The target is a thioredoxin from Paenibacillus: MTICHSTDTTFKADLKHEGLTLVNFWAPWCGPCRSFAPILERFDQEYSNVVRVLKINADEQPNTVAHYGILSLPTTILFKNGEPIDKILGAVHIDKLKQCIPDKNN

We start from this 79-residue minibinder: GPSSAYEMSEEDLDEMVDAVRRLFKLYGFKLNASAEELKKIIRKNQKSEYTQPTSYAMYKIVLRENAKENGLTEAEIDQ

Here is the predicted structure of the unmutated complex.
């Protein structure tokens, strides 16, 4: 399954109202973003039953970028029930993503 | 120099320049800087192989530098 790409107009609806959504900000010119993409794909394949993964092209979605104050790429924000609860800066190892996920929503 | 530890391709720089220019247009500010001047500023602010500034972050840096270079005073900026 391909990771869903969110937009300024759909973002609020794309977030899970109950549960976890992981949102990755990226851009085509961003070298570290290209390196991070396969890591995010593996995470999505492994965790899709627990976490919804969204990607946002930061150059095409200026309102969401400005709203969350996204100043560097890649930036990944974990939302729970529509509210941001964690933030990861940079191209990181998949273990860093896994560590952010609460143990079975307990 | 220190730039040898990190580099953007010319194609990636061109795309970021375009994105910065689109933000100036979106927010209604004029930008007189050349592509080469913009690339120089972008390169100066690229210090990590793991992260890069957004075009939004670069837009804010360029806007501040253009205000100074055009001789705008604090009073003129407050207007």
């Amino acid at each position: 399954m391909t990771i869903c790409h969110s937009t300024d107009t759909t973002f609020k609806a794309d977030l899970k109202h109950e549960g976890l959504t992981l949102v990755n900000f990226w851009a085509p010119w961003c070298g570290p973003c290209r390196s991070f993409a396969p890591i995010l794909e593996r995470f999505d394949q492994e965790y899709s039953n627990v976490v919804r993964v969204l990607k946002i092209n930061a150059d095409e979605q200026p309102n969401t970028v400005a709203h969350y104050g996204i100043l560097s790429l890649p930036t990944t924000i974990l939302f729970k029930n529509g509210e941001p609860i964690d933030k990861i800066l940079g191209a990181v190892h998949i273990d860093k993503l896994k560590q952010c996920i609460p143990d079975k929503n307990n | 120099g220190p730039s040898s530890a990190y580099e953007m391709s010319e194609e990636d720089l061109d795309e970021m320049v375009d994105a910065v220019r689109r933000l100036f247009k979106l927010y209604g500010f004029k930008l007189n800087a050349s592509a080469e001047e913009l690339k120089k500023i972008i390169r100066k602010n690229q210090k990590s192989e793991y992260t890069q500034p957004t075009s939004y972050a670069m837009y804010k840096i360029v806007l501040r530098e253009n205000a100074k270079e055009n001789g705008l005073t604090e009073a003129e900026i407050d207007q």

The site is mostly loops. The binder's first helix lies across target Trp29, Asp59 and Pro62. A binder loop runs alongside target residues 70 to 73, pairing backbone with backbone, and leads into the third helix, which meets target Val65, Ala66 and Leu71.

Every structure and binding verdict here is a prediction from a modeled interface, with nothing measured. Each mutant is compared with the baseline, the best design so far.

## Mutant 1

We begin with S3E and T54S, and the pair is superior by the score. Binder position 3 has no lasting target contact either way. In the binder loop, Ser54 keeps threonine's hydrogen bonds to the backbone of target Ile70 and Leu71 but stops packing against Ile70 and Ser72. Perhaps the smaller side chain fits more easily, though we cannot divide the credit. Both replacements enter the baseline.

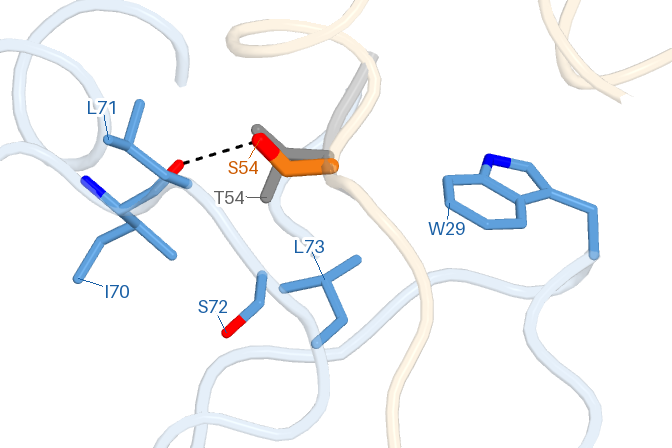
T54S with target Trp29 and Ile70 to Leu73, the old side chain in gray, the new in orange and the target in blue. Here and below, any dashes link polar atoms that lie close in one sampled model; the text counts only contacts that most of the models share.

## Mutant 2

E15D with A57I comes out behind in the prediction. In the first helix, the shorter Asp15 reaches target Trp29 but no longer Pro28. In the third, Ile57 still touches target Leu71, while binder Ser54 and Tyr56 lose their packing there, possibly displaced by its bulk.

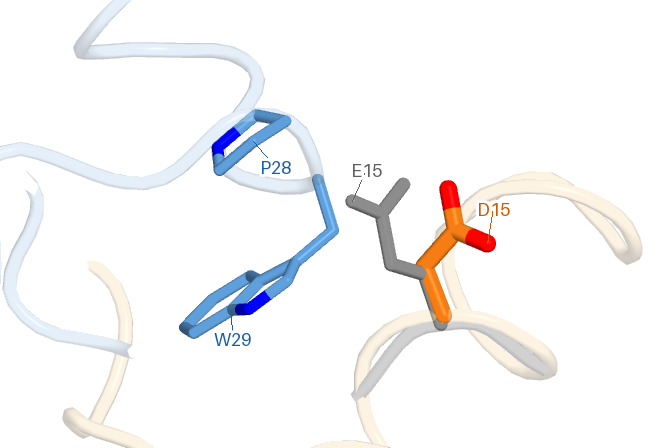
E15D beside target Pro28 and Trp29.

## Mutant 3

Next, S54W and S55M together are far inferior by the score. The serines had hydrogen-bonded to the target's 70–71 backbone and Asp59, respectively. Both hydroxyls give way to large, nonpolar groups that probably lack room, and the mutant cannot be placed reliably on the target.

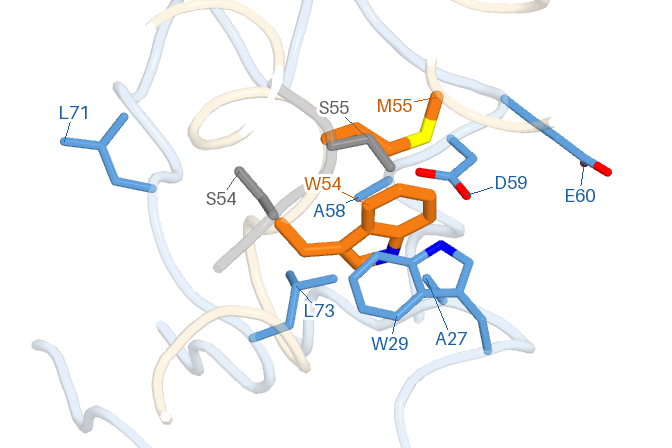
S54W and S55M laid onto the baseline pose, near target Trp29, Asp59, Leu71 and Leu73.

## Mutant 4

With Q52N and S54I, the design falls far behind in the prediction. Binder Gln52 had rested against target Trp29 and Pro32 and bonded to the backbone of Gly31 and Leu73. Asparagine shortens that reach, while isoleucine removes the hydroxyl at 54. Again no trustworthy pose emerges, and either replacement could be responsible.

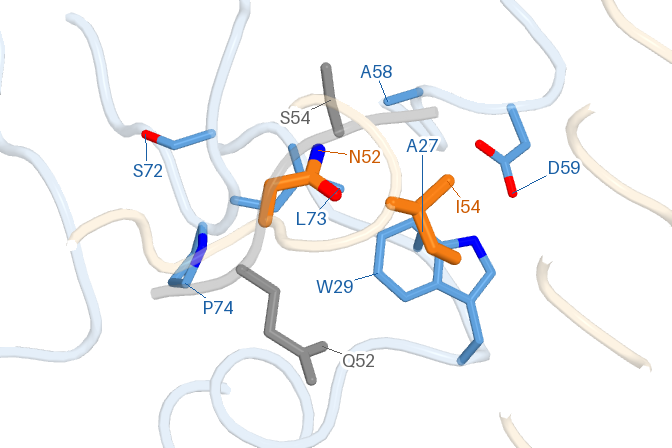
Q52N and S54I laid onto the baseline pose, near target Trp29, Asp59 and Ser72 to Pro74.

## Mutant 5

Combining Q52M and Y56N gives a mutant far inferior by the score. Met52 loses the bond to target Gly31, but keeps the other contacts and adds Cys30. On the third helix, Tyr56 had covered target Val65, Ala66 and Leu71, whereas Asn56 merely grazes Val65. Uncovering that hydrophobic patch looks costly.

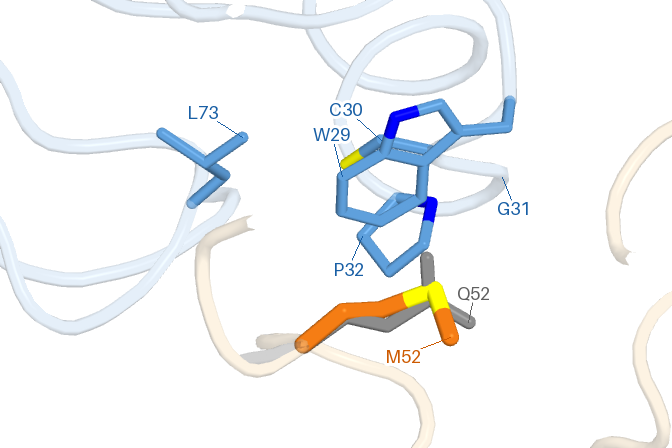
Q52M among target Trp29 to Pro32 and Leu73.

## Mutant 6

Now Y50L accompanies Q52M, and the prediction is roughly level, so the baseline stays. Binder Leu50 keeps tyrosine's hydrogen bond to target Ala91, which uses only backbone atoms. Met52 behaves as before. Since methionine is tolerated here, Y56N probably caused the previous drop.

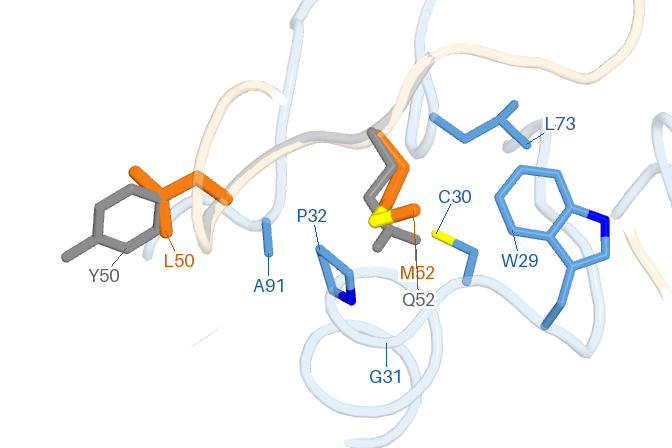
Q52M and Y50L with target Trp29 to Pro32, Leu73 and Ala91.

## Mutant 7

The pair M16P and N32D is inferior by the score. Binder position 32 stays clear of the target. Binder Pro16 still touches target Trp29, but binder Asp12 stops packing on that ring. Proline cannot donate a backbone hydrogen bond and may distort the first helix.

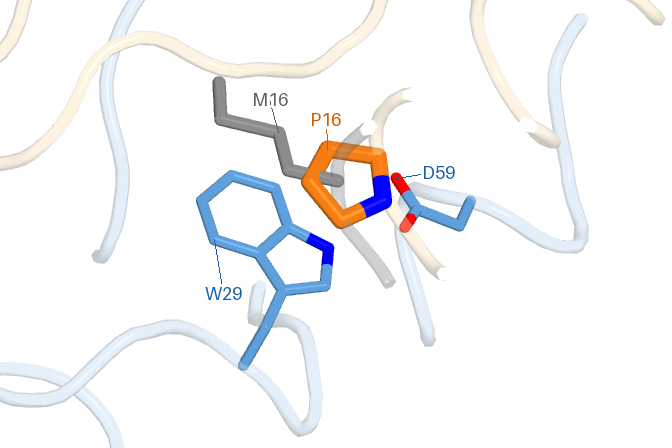
M16P near target Trp29 and Asp59.

## Mutant 8

Y27F plus S55D comes out far behind in the prediction. Binder Phe27 gives up tyrosine's faint contacts with target Pro62 and Ala66. Binder Asp55 touches target Trp29, but puts a negative charge beside target Asp59, where serine made a hydrogen bond. Binder Ala19 also loses Asp59. Repulsion is the likeliest explanation.

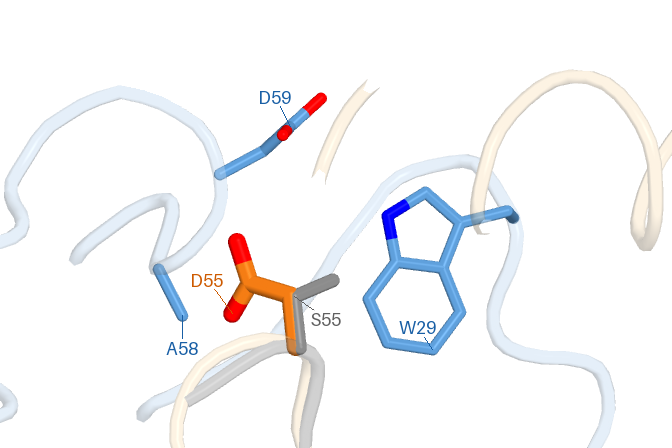
S55D beside target Trp29, Ala58 and Asp59.

## Mutant 9

With M16L and T51A, the design comes out ahead in the prediction. Leu16 packs against target Trp29 as methionine did, and position 51 in the binder loop still only brushes the target. Binder Gln52 actually loses its bond to target Gly31, so the contacts do not explain the gain. Leucine, less flexible and comfortable in a helix, may sit better against the ring. We carry both replacements forward.

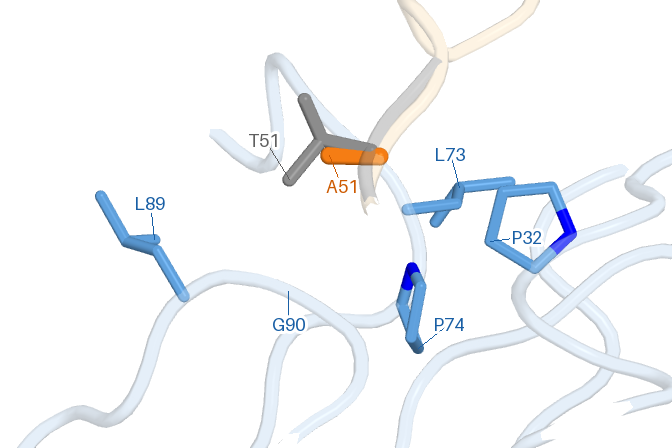
T51A near target Pro32, Leu73, Pro74, Leu89 and Gly90.

## Mutant 10

A19H and A57V leave the design far inferior by the score. Binder His19 adds a hydrogen bond to target Asp59, and Val57 keeps alanine's contact with target Leu71. However, binder Leu26 loses target Pro62, and binder Ser54 loses its Ile70 bond and Leu71 packing. Larger side chains at these close approaches may pry the surfaces apart.

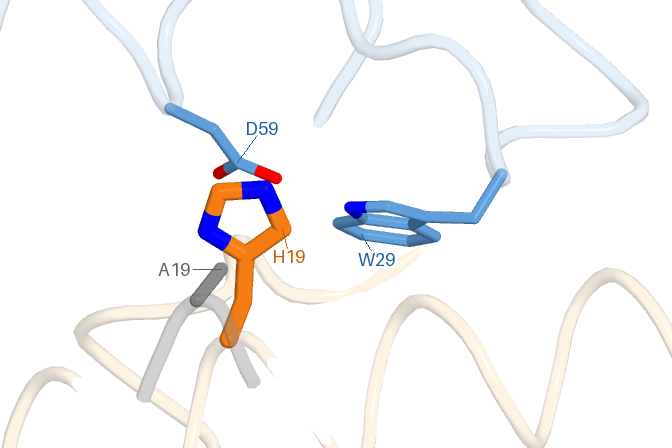
A19H with target Trp29 and Asp59.

## Mutant 11

Here L16M joins S48F, and the mutant finishes behind in the prediction. Met16 still meets target Trp29, and binder Gln52 regains its bond to target Gly31. In the loop, serine had skimmed target Pro32, while Phe48 finds no stable partner. The contacts alone cannot assign the loss.

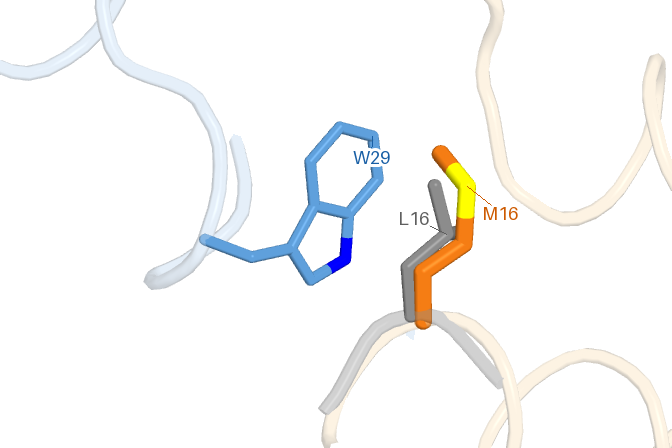
L16M against target Trp29.

## Mutant 12

Taken together, E15F and L16A are inferior by the score. Both binder positions still touch target Trp29, and binder Gln52 picks up target Cys30 and Gly31. Alanine offers less hydrophobic surface than leucine, and the neighboring phenylalanine apparently does not compensate.

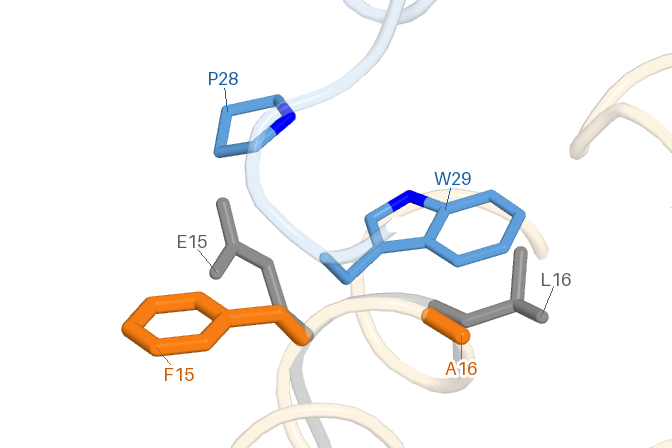
E15F and L16A beside target Pro28 and Trp29.

## Mutant 13

Pairing L16M with P53V puts the design behind in the prediction. Met16 keeps target Trp29, and loop residue Val53, like proline, only grazes target Trp29, Leu71 and Ser72. Binder Gln52 and Ser54 gain bonds to the target backbone, to no avail. Both returns to methionine have now lost ground, hinting that leucine matters.

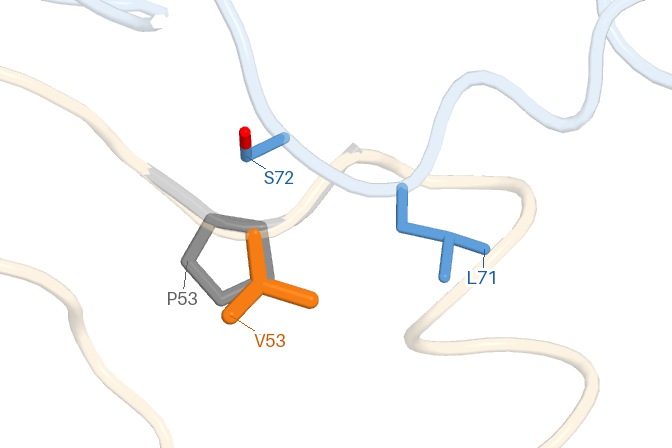
P53V near target Leu71 and Ser72.

## Mutant 14

D12E with E49F is inferior by the score. Binder Glu12 preserves aspartate's packing on target Trp29 and its salt bridge to Arg34. Loop residue Phe49, like glutamate, scarcely reaches target Pro32. Nothing in these contacts accounts for the decline.

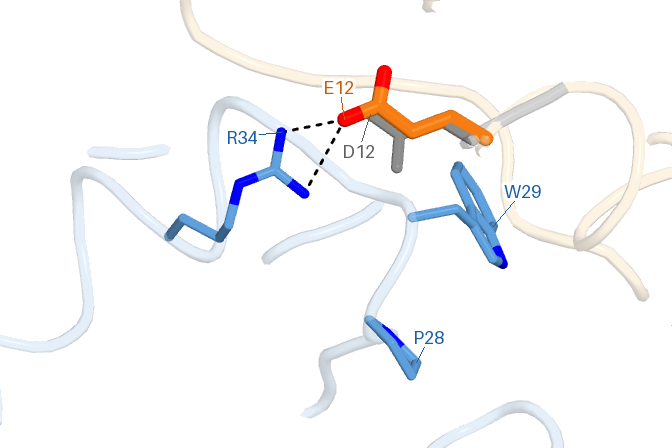
D12E with target Pro28, Trp29 and Arg34.

## Mutant 15

For E15M with P53V, the score is essentially unchanged, and we keep the baseline. Binder Met15 retains target Trp29 and adds Pro28, while Val53 and the extra backbone bonds look as they did in mutant 13. Valine thus seems tolerable, pointing to L16M in that earlier loss, unless Met15 masks a cost.

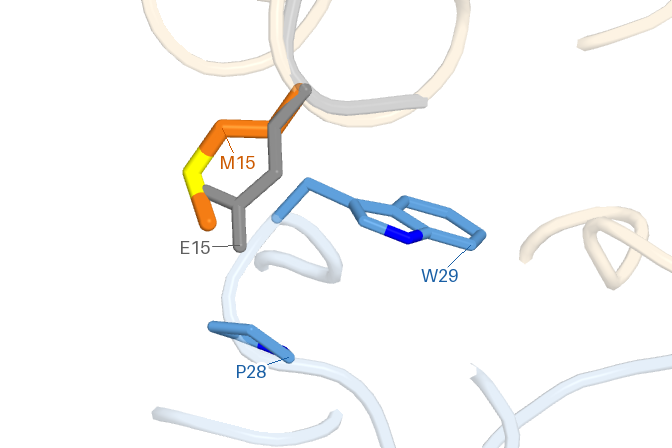
E15M against target Pro28 and Trp29.

## Mutant 16

L16I and L23M land far behind in the prediction. Binder Ile16 still touches target Trp29, and position 23 shifts its light contact from target Pro62 to Ala58. Binder Arg22 and Gln52 gain bonds to the target backbone, but binder Asp12 loses its salt bridge to target Arg34, and binder Glu15 leaves Trp29. Isoleucine's branching near the backbone, or the longer methionine, may reposition the first helix.

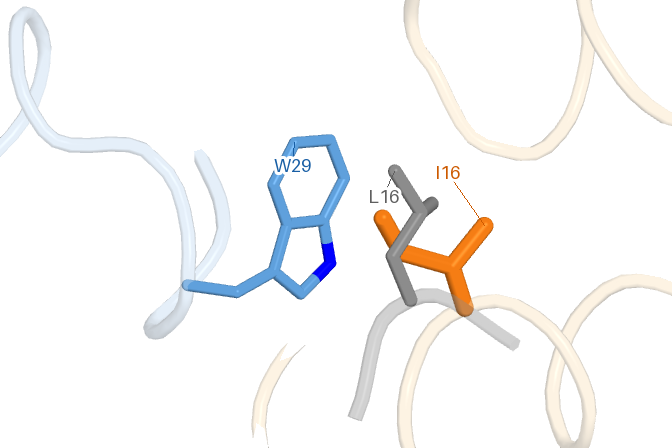
L16I against target Trp29.

## The resulting design

The overall best is mutant 9, carrying S3E, M16L, T51A and T54S. It comes out far ahead of the start in the prediction, with a confidently modeled interface.

Its sequence is: GPESAYEMSEEDLDELVDAVRRLFKLYGFKLNASAEELKKIIRKNQKSEYAQPSSYAMYKIVLRENAKENGLTEAEIDQ

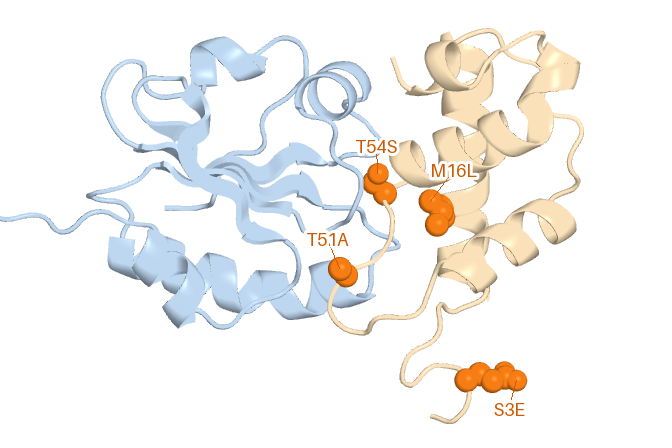
The final complex, target pale blue and binder pale orange, with side chains that differ from the start as orange spheres.

So what does this thioredoxin want? Replacements came in pairs, so preferences at single positions are inferences. The predictions favor surrounding target Trp29 with binder Met8, Asp12, Glu15 and Leu16, with leucine preferred at 16 and Asp12 bridging to target Arg34.

They favor a binder loop whose positions 50, 52 and 54 pair with the backbone of target Ala91, Leu73 and Leu71. Position 52 accepts a long side chain, glutamine or methionine. Small hydroxyl-bearing serines suit 54 and 55, facing the target's Ile70 backbone and Asp59. Binder Tyr56 supplies a broad ring for the hydrophobic patch at target Val65, Ala66 and Leu71, while binder Leu26 covers Pro62.

The predictions argue against bulk at binder positions 19, 54, 55 and 57, proline at 16, a small polar residue at 56, and negative charge beside target Asp59. Extra hydrogen bonds alone do not bring better predicted binding, so the established fit is the thing to protect.